Designing a minibinder against a DUF4265 domain-containing protein

The target is a DUF4265 domain-containing protein from Xylophilus rhododendri, and the sequence used may cover just one domain. The site spans several strands, their neighboring loops and part of a helix. All structures and binding effects described here are inferred by computation rather than observed.

Target sequence: MDTKLVKVLLEVAPADWHSVSTETLWASPMGDHLYQLKNSPFFTKGFSYLDIVRAEFSDDAGFLVVKEVVGKSGHSTYAIWIANGIEGNADFSMHWQSLEKAGCTYEGAHGQLISVDVPASADVVEAFRLMQAGEDAGVWHFQEQNYEHAVLWSGQVQAEQAAHTEGQDQK

Starting binder, 70 residues: READRPFNMRENPELQIQFLRWLLRLLDESEGSGYIDLGGSEIYLGSPERAAEFRAKLEARLAEAEAKAR

Modelled complex:
């Protein structure tokens, strides 16, 4: 028997390049003001699929408004912009196939902006490399919206170093 | 500054023009409903009045991006 989903509202930082200020997601109620996210955000940073969040009803917003992540799922979230769209796009299909084999899924409005879920079980460094390859080939542009992956204890030092290299450009 | 990879769109006016025009098209398709459906997630606008305000913001950003692209 399926639990009914409710909408929760996420506030998007007002200085974003898209002027979006709020975004709704579907979530499963867990009781005690806790909800598990059941889809991936497109614009809101800091949240991923299956995160457990605390939300409070706001009379002003008329919605349950997400206040914080209280349980990270370990999933990471990326946004991909495909300027030529997905439909009939062989280059997209070829590059996406590699991400699909890596375990990633996407949600996409109208086939141009997609929200990519990288499951906790997937090799996120490889997924990042594959997304970078698509961008280098001119197939898409991508952005990291949220990173929750744990570096695997099994000694994925190169993966950790690659992720760390992305973070070392601070001046 | 975070180790984040910025979405190139913000630093590329031509790309931002393309994205803003796409988003304005979606707003047109919403027909004043107060929502833009993204296929699971929704951009929440709340009312036709707020949707009009959102359109004005997008149009202003588009004009700015167009000026930068020249």

In the starting model, the binder's N-terminal loop lies along target residues H141 to E144, and its first helix covers the target's W17 and W81. Its second strand pairs with the target's T22 and T24, and its second helix rests by the target's S19. Each step mutates the current lead, the best design so far, and is compared with it.

With R1->H/E14->F/K57->D, the predicted interaction is reinforced, and this variant becomes the current lead. At the binder's N-terminus, H1 packs against target Y147, where arginine had no steady contact. In the second helix, D57 keeps the lysine's packing against target S19 and adds a hydrogen bond, as a carboxylate readily does with a hydroxyl. Binder position 14 makes no lasting contact either way. The new contacts plausibly share the credit.

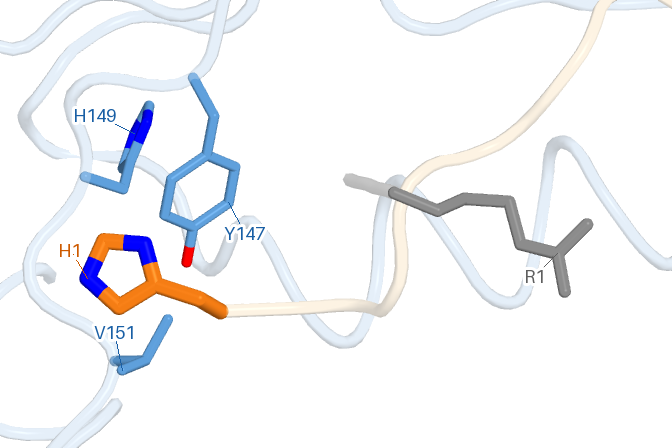
R1->H near target Y147, H149 and V151, with the old binder laid onto the new pose, the old side chain gray, the new one orange and target residues blue. Dashes in these pictures mark polar contacts in a single prediction; only those that persist from model to model count as bonds in the text.

In models of the complex, F7->L/Q16->I binds less favorably than the current lead. Binder F7 reaches from the N-terminal loop to target W17, H141, F142 and Q143. The smaller leucine loses W17 and the backbone hydrogen bond to Q143, and binder R5 lets go of target F142. New packing between binder I16 and target W17 apparently does not compensate.

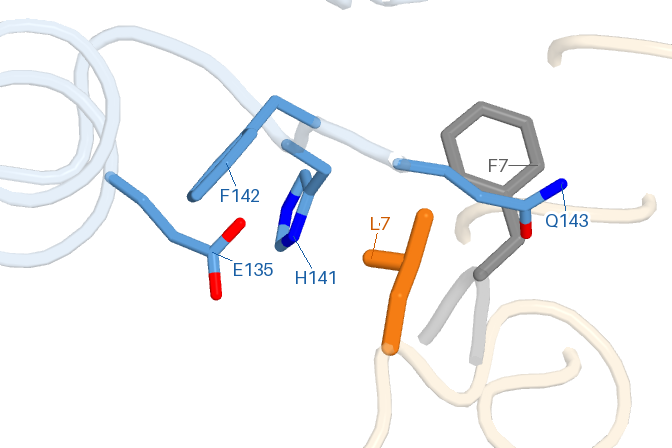
F7->L beside target H141, F142 and Q143, with the old binder laid onto the new pose.

The F7->I/R10->H/L15->S variant, modelled with the target, is seemingly a weaker binder. Isoleucine at binder position 7 retains only packing against target Q143. Binder H10 loses the arginine's salt bridge to target D16, while S15, in the first helix, adds a hydrogen bond to target H141. Binder R5 also loses its salt bridge to target E135, suggesting that the whole loop loosens.

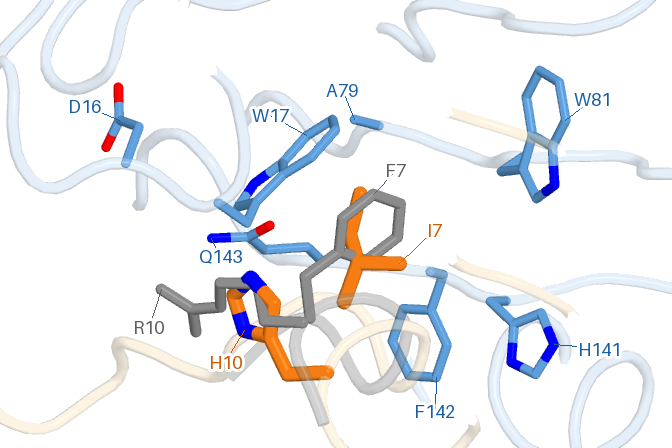
F7->I and R10->H with target D16, W17, H141 and Q143.

Predicted binding by E42->R/Y44->E resembles that of the current lead, which stays. In the binder's second strand, R42 replaces a salt bridge to target K7 with a like-charge encounter. Binder E44 gives up packing on target L9 but hydrogen-bonds to T24. Both positions keep their backbone pairing with target T22 and T24, which may explain the tolerance.

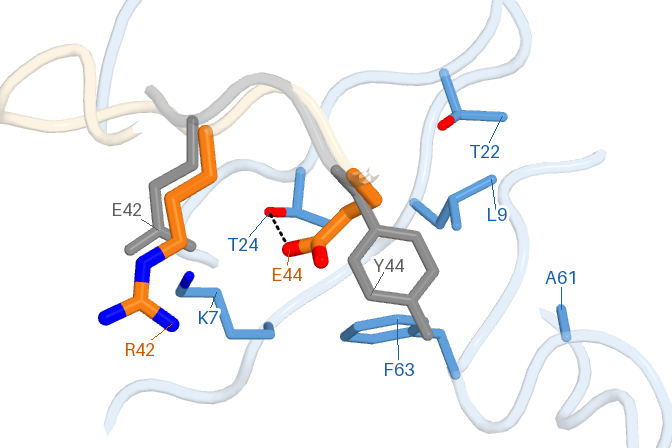
Y44->E and E42->R with target K7, L9, T22, T24 and F63.

H1->A/F7->L/R10->K likely disfavors complex formation. Binder A1 no longer holds target Y147, and K10 stays against target D16 without the salt bridge. This time binder L7 keeps the phenylalanine's packing partners, but its backbone hydrogen bond to target Q143 is again missing. The cost cannot be assigned to a single mutation.

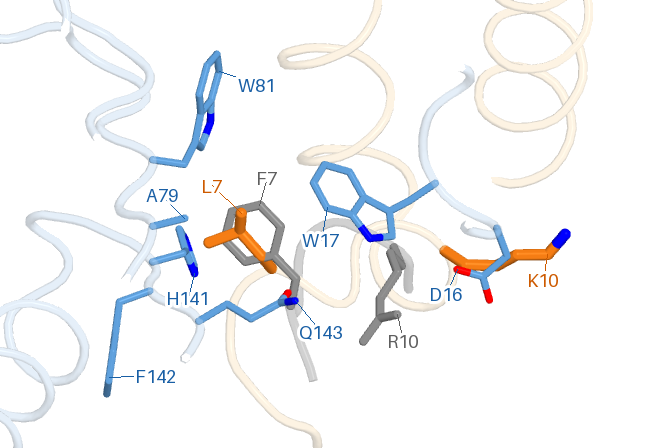
F7->L and R10->K with target D16, W17, F142 and Q143.

Calculations indicate that E2->F/F19->E/W22->Y strongly disfavors complex formation. In the binder's first helix, E19 keeps target W17 but loses H18 and W81, while Y22, smaller than tryptophan, loses target H110 and L113. Binder F2 also gives up the glutamate's contact with target F128. Putting a charge on an aromatic surface while shrinking the neighboring ring is a plausible source of the damage.

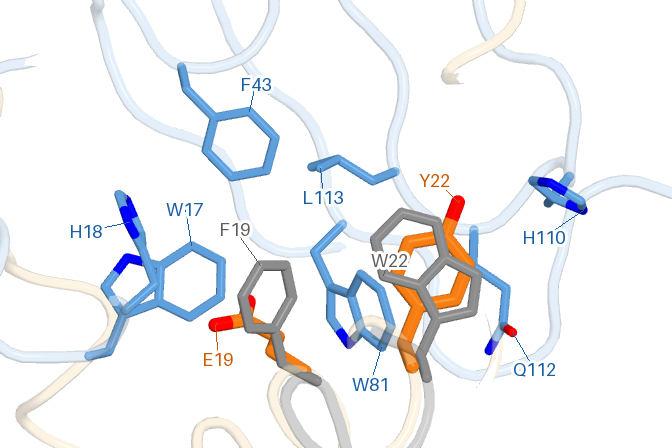
W22->Y and F19->E with target W17, H18, W81, H110 and L113.

With Q18->E/D57->A/R61->K, the predicted interaction is undermined. Binder A57 cannot hydrogen-bond to target S19 and scarcely reaches it. Binder R61 had hydrogen-bonded to S19 and to the target backbone at A15, D16 and H18, whereas lysine, lacking the broad guanidinium group, only packs there. Binder position 18 is marginal before and after, so the second helix's lost polar contacts are the likelier cause.

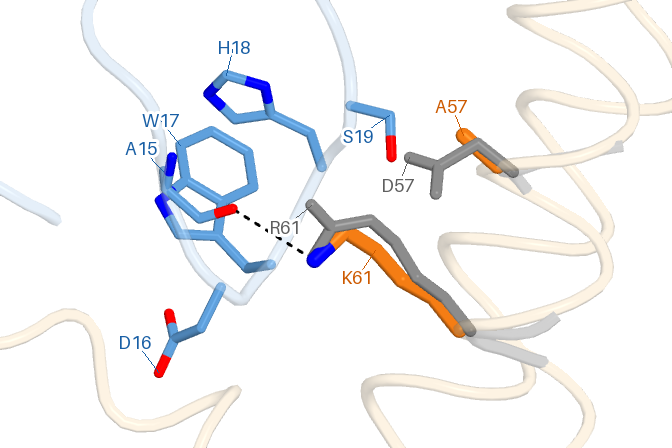
R61->K and D57->A beside the target loop from A15 to S19.

In models of the complex, E2->S/M9->D/L20->F binds more favorably than the current lead and replaces it. Binder F20, in the first helix, packs against target W17, which leucine only grazed, and binder P6 and N8 gain contacts with that residue too. Meanwhile, binder S2 and D9 give up packing on target F128 and W81, respectively, and R5 leaves target F142. Fuller coverage of W17 may outweigh these losses.

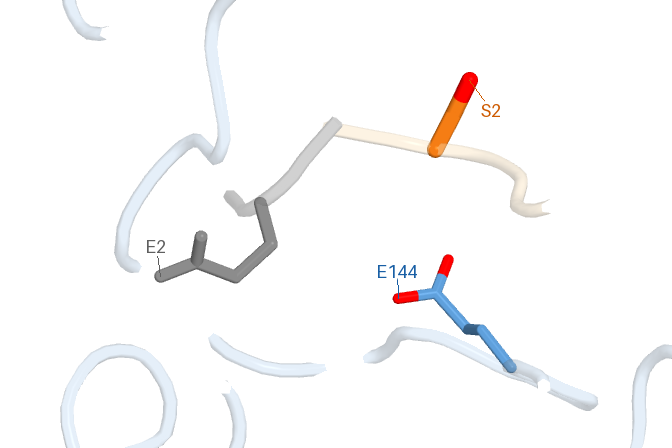
E2->S near target E144, with the old binder laid onto the new pose.

The F19->P/F20->Q/Y35->N variant, modelled with the target, is seemingly a far weaker binder. Binder P19 loses target L113, and Q20 trades packing on target W17 for a hydrogen bond to its backbone. Binder position 35 has no steady contact in either form. The pose shifts, and binder F7 leaves target W17 and W81. Removing adjacent rings and putting proline in a helix probably disrupts this face.

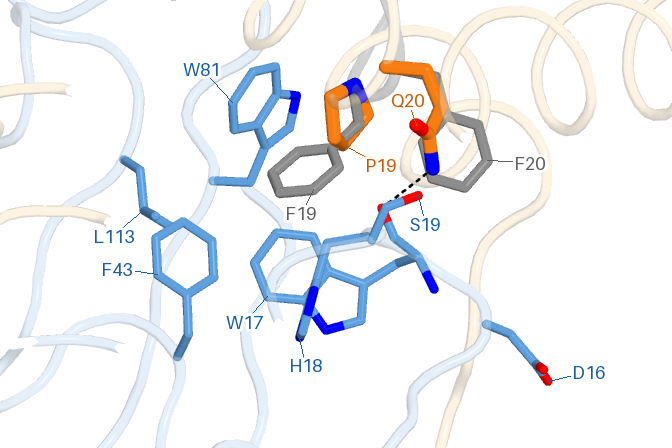
F19->P and F20->Q with target W17, H18, W81 and L113.

Predicted binding by A3->S/G40->P is about level with that of the current lead, so neither mutation is kept here. Binder S3 gains packing on target F128 and F142 and backbone pairing with E144. In the loop before the binder's second strand, P40 retains the backbone hydrogen bond to target W26 and adds packing on F42 and E107. Why these additions bring no benefit is unclear.

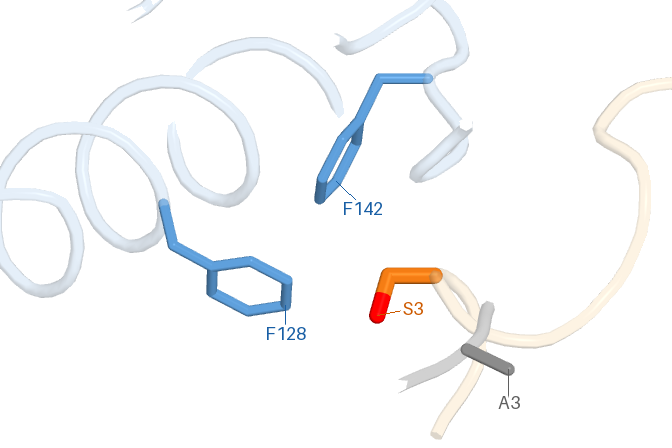
A3->S near target F128 and F142, with the old binder laid onto the new pose.

R5->K/G40->P likely favors complex formation, and both mutations enter the current lead. Binder R5 had been only brushing target Q143. K5 packs against target F128 and F142, forms a salt bridge with E135 and hydrogen-bonds to the backbone of F142 and E144. Lysine's slim chain and charged tip suit aromatics bordered by an acid. Binder P40 repeats its contacts from the previous, neutral step, which points to K5, although it is never tested alone.

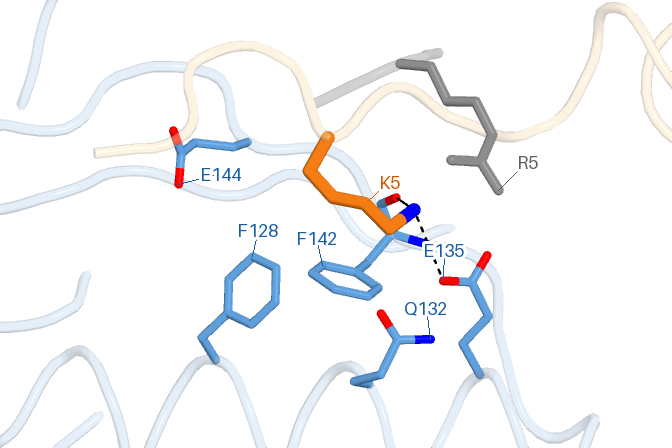
R5->K with target F128, E135, F142 and E144, with the old binder laid onto the new pose.

Calculations indicate that K5->Q/E29->M/Y35->P strongly disfavors complex formation. Uncharged binder Q5 loses the salt bridge to target E135 along with the lysine's packing and hydrogen bonds. Binder P35 loses target F63 and may distort the first strand, while position 29 stays at the fringe of target H110. Binder H1 and F7 shed contacts too, consistent with K5 helping to seat the loop.

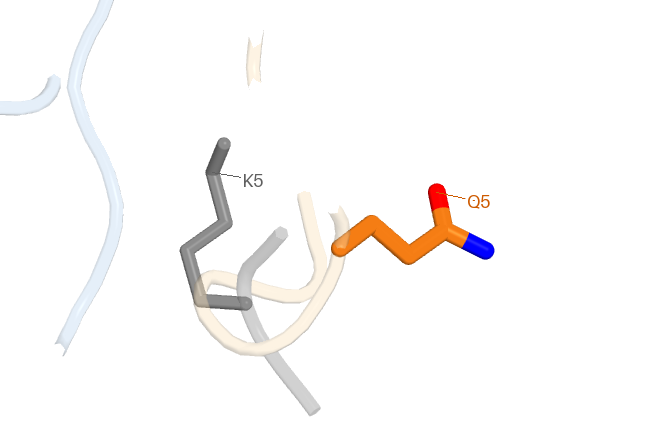
K5->Q, with the old binder laid onto the new pose and no target residue close enough to draw.

With F20->N/F54->L/L58->R, the predicted interaction is severely undermined. Binder N20 hardly reaches target W17. In the second helix, L54 loses the phenylalanine's packing on target S19 and V20, and R58 leaves S19 and brings a positive charge near target K7. The pose shifts and binder K5 parts from target E135, suggesting that these hydrophobic side chains help position the whole binder.

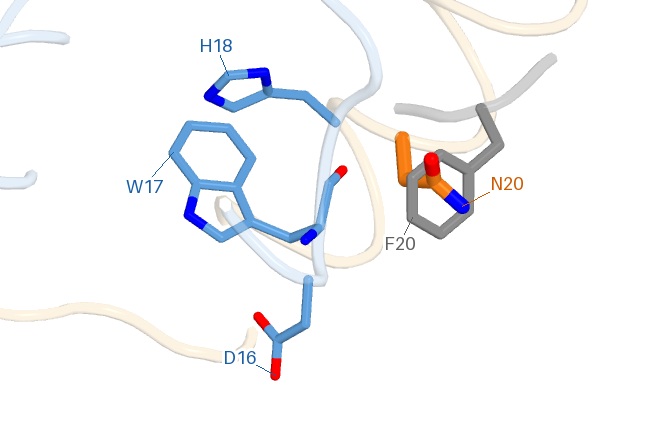
F20->N beside target D16, W17 and H18.

In models of the complex, L15->I/E29->L/Y35->Q binds less favorably than the current lead. Binder L15 bridges target W81 and H141, but isoleucine, which branches nearer the backbone, keeps only H141. Binder Q35 loses the tyrosine's packing on target F63, and L29 has no steady contact. Either packing loss could contribute.

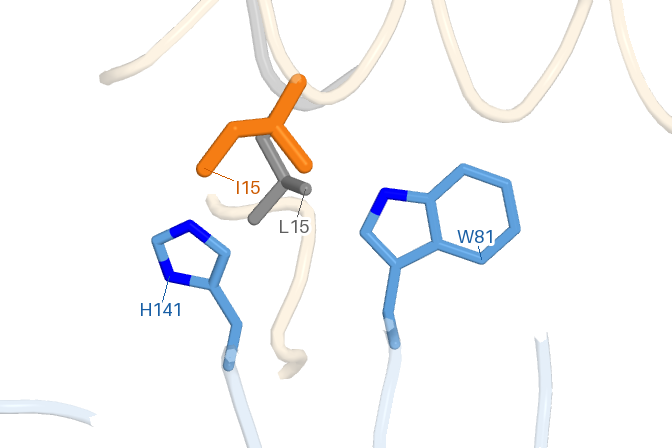
L15->I with target W81 and H141.

The F7->Y/Q18->E/E42->S variant, modelled with the target, is seemingly a much weaker binder. Binder Y7 holds none of the phenylalanine's contacts, perhaps because the space by target A79, W81 and H141 cannot accommodate a hydroxyl, and binder K5 loses target F142 and E144. Binder E18 loses the glutamine's hydrogen bond and packing with target W81. Binder S42 loses the salt bridge to target K7, though that loss was tolerated earlier.

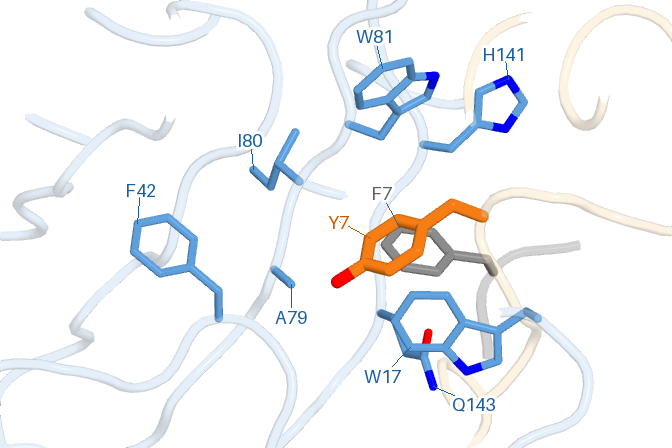
F7->Y with target W17, A79, W81, H141 and Q143.

Predicted binding by H1->L/P6->E resembles that of the current lead, which is retained. Binder L1 extends its packing from target Y147 to V125 and F128, and E6 forms a salt bridge with target K45. However, binder K5 loses its hydrogen bond to target F142, and binder W22 and Y35 lose some packing, so gains and losses may cancel.

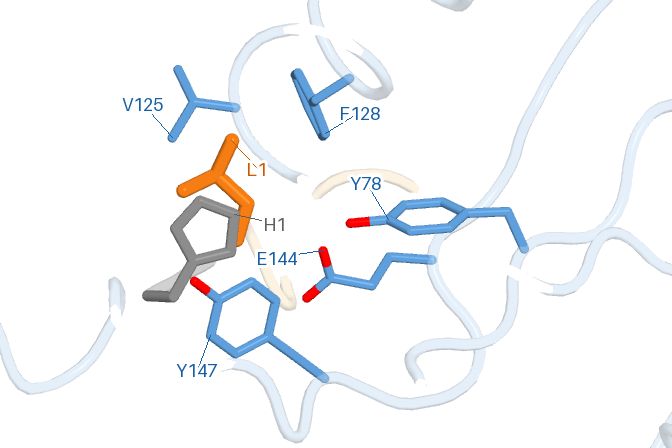
H1->L with target V125, F128, E144 and Y147.

E42->H/Y44->N likely disfavors complex formation by a wide margin. Binder H42 replaces the salt bridge to target K7 with a hydrogen bond and packing, and stays paired with T24. Binder N44 loses target F63 and A61, along with the backbone-to-backbone bond to T22. The earlier E44 kept both F63 and that pairing, so their loss may explain the difference.

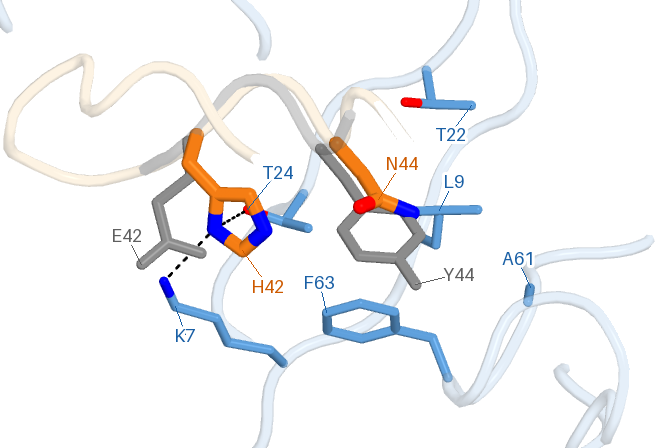
E42->H and Y44->N with target K7, T22, T24, A61 and F63.

The best design overall carries R1->H/E2->S/R5->K/M9->D/E14->F/L20->F/G40->P/K57->D. It is predicted to bind far better than the start, with a confidently modelled interface.

Final sequence: HSADKPFNDRENPFLQIQFFRWLLRLLDESEGSGYIDLGPSEIYLGSPERAAEFRADLEARLAEAEAKAR

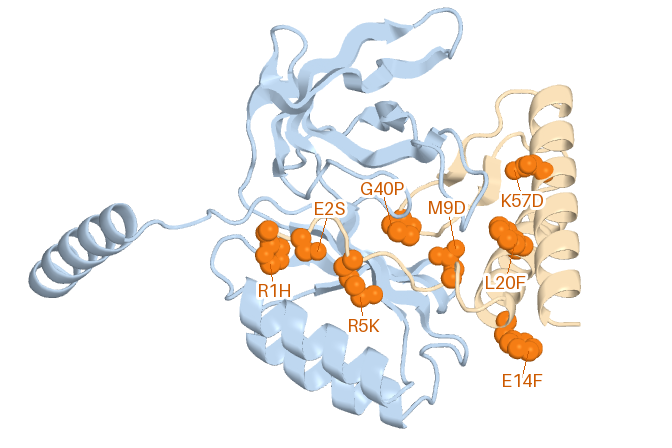
The final complex, with the target pale blue, the binder pale orange and side chains that differ from the start as orange spheres.

Because the mutations come in groups, preferences at single positions remain inferences. In the binder's N-terminal loop, the predictions favor lysine at 5, between target F128, F142 and E135, and phenylalanine at 7, where variants with leucine, isoleucine or tyrosine all fare worse. In the first helix, they favor leucine at 15 and large aromatics at 19, 20 and 22, covering the surface around target W17 and W81.

Along the binder's second strand, the predictions favor intact backbone pairing with target T22 and T24, with some freedom in the side chains. In the second helix, they favor hydrophobic F54 and L58 plus hydrogen-bonding D57 and R61 against the target loop around S19. They argue against small or polar replacements on the aromatic face, proline within the first helix or first strand, and extra contacts gained at the expense of these anchors.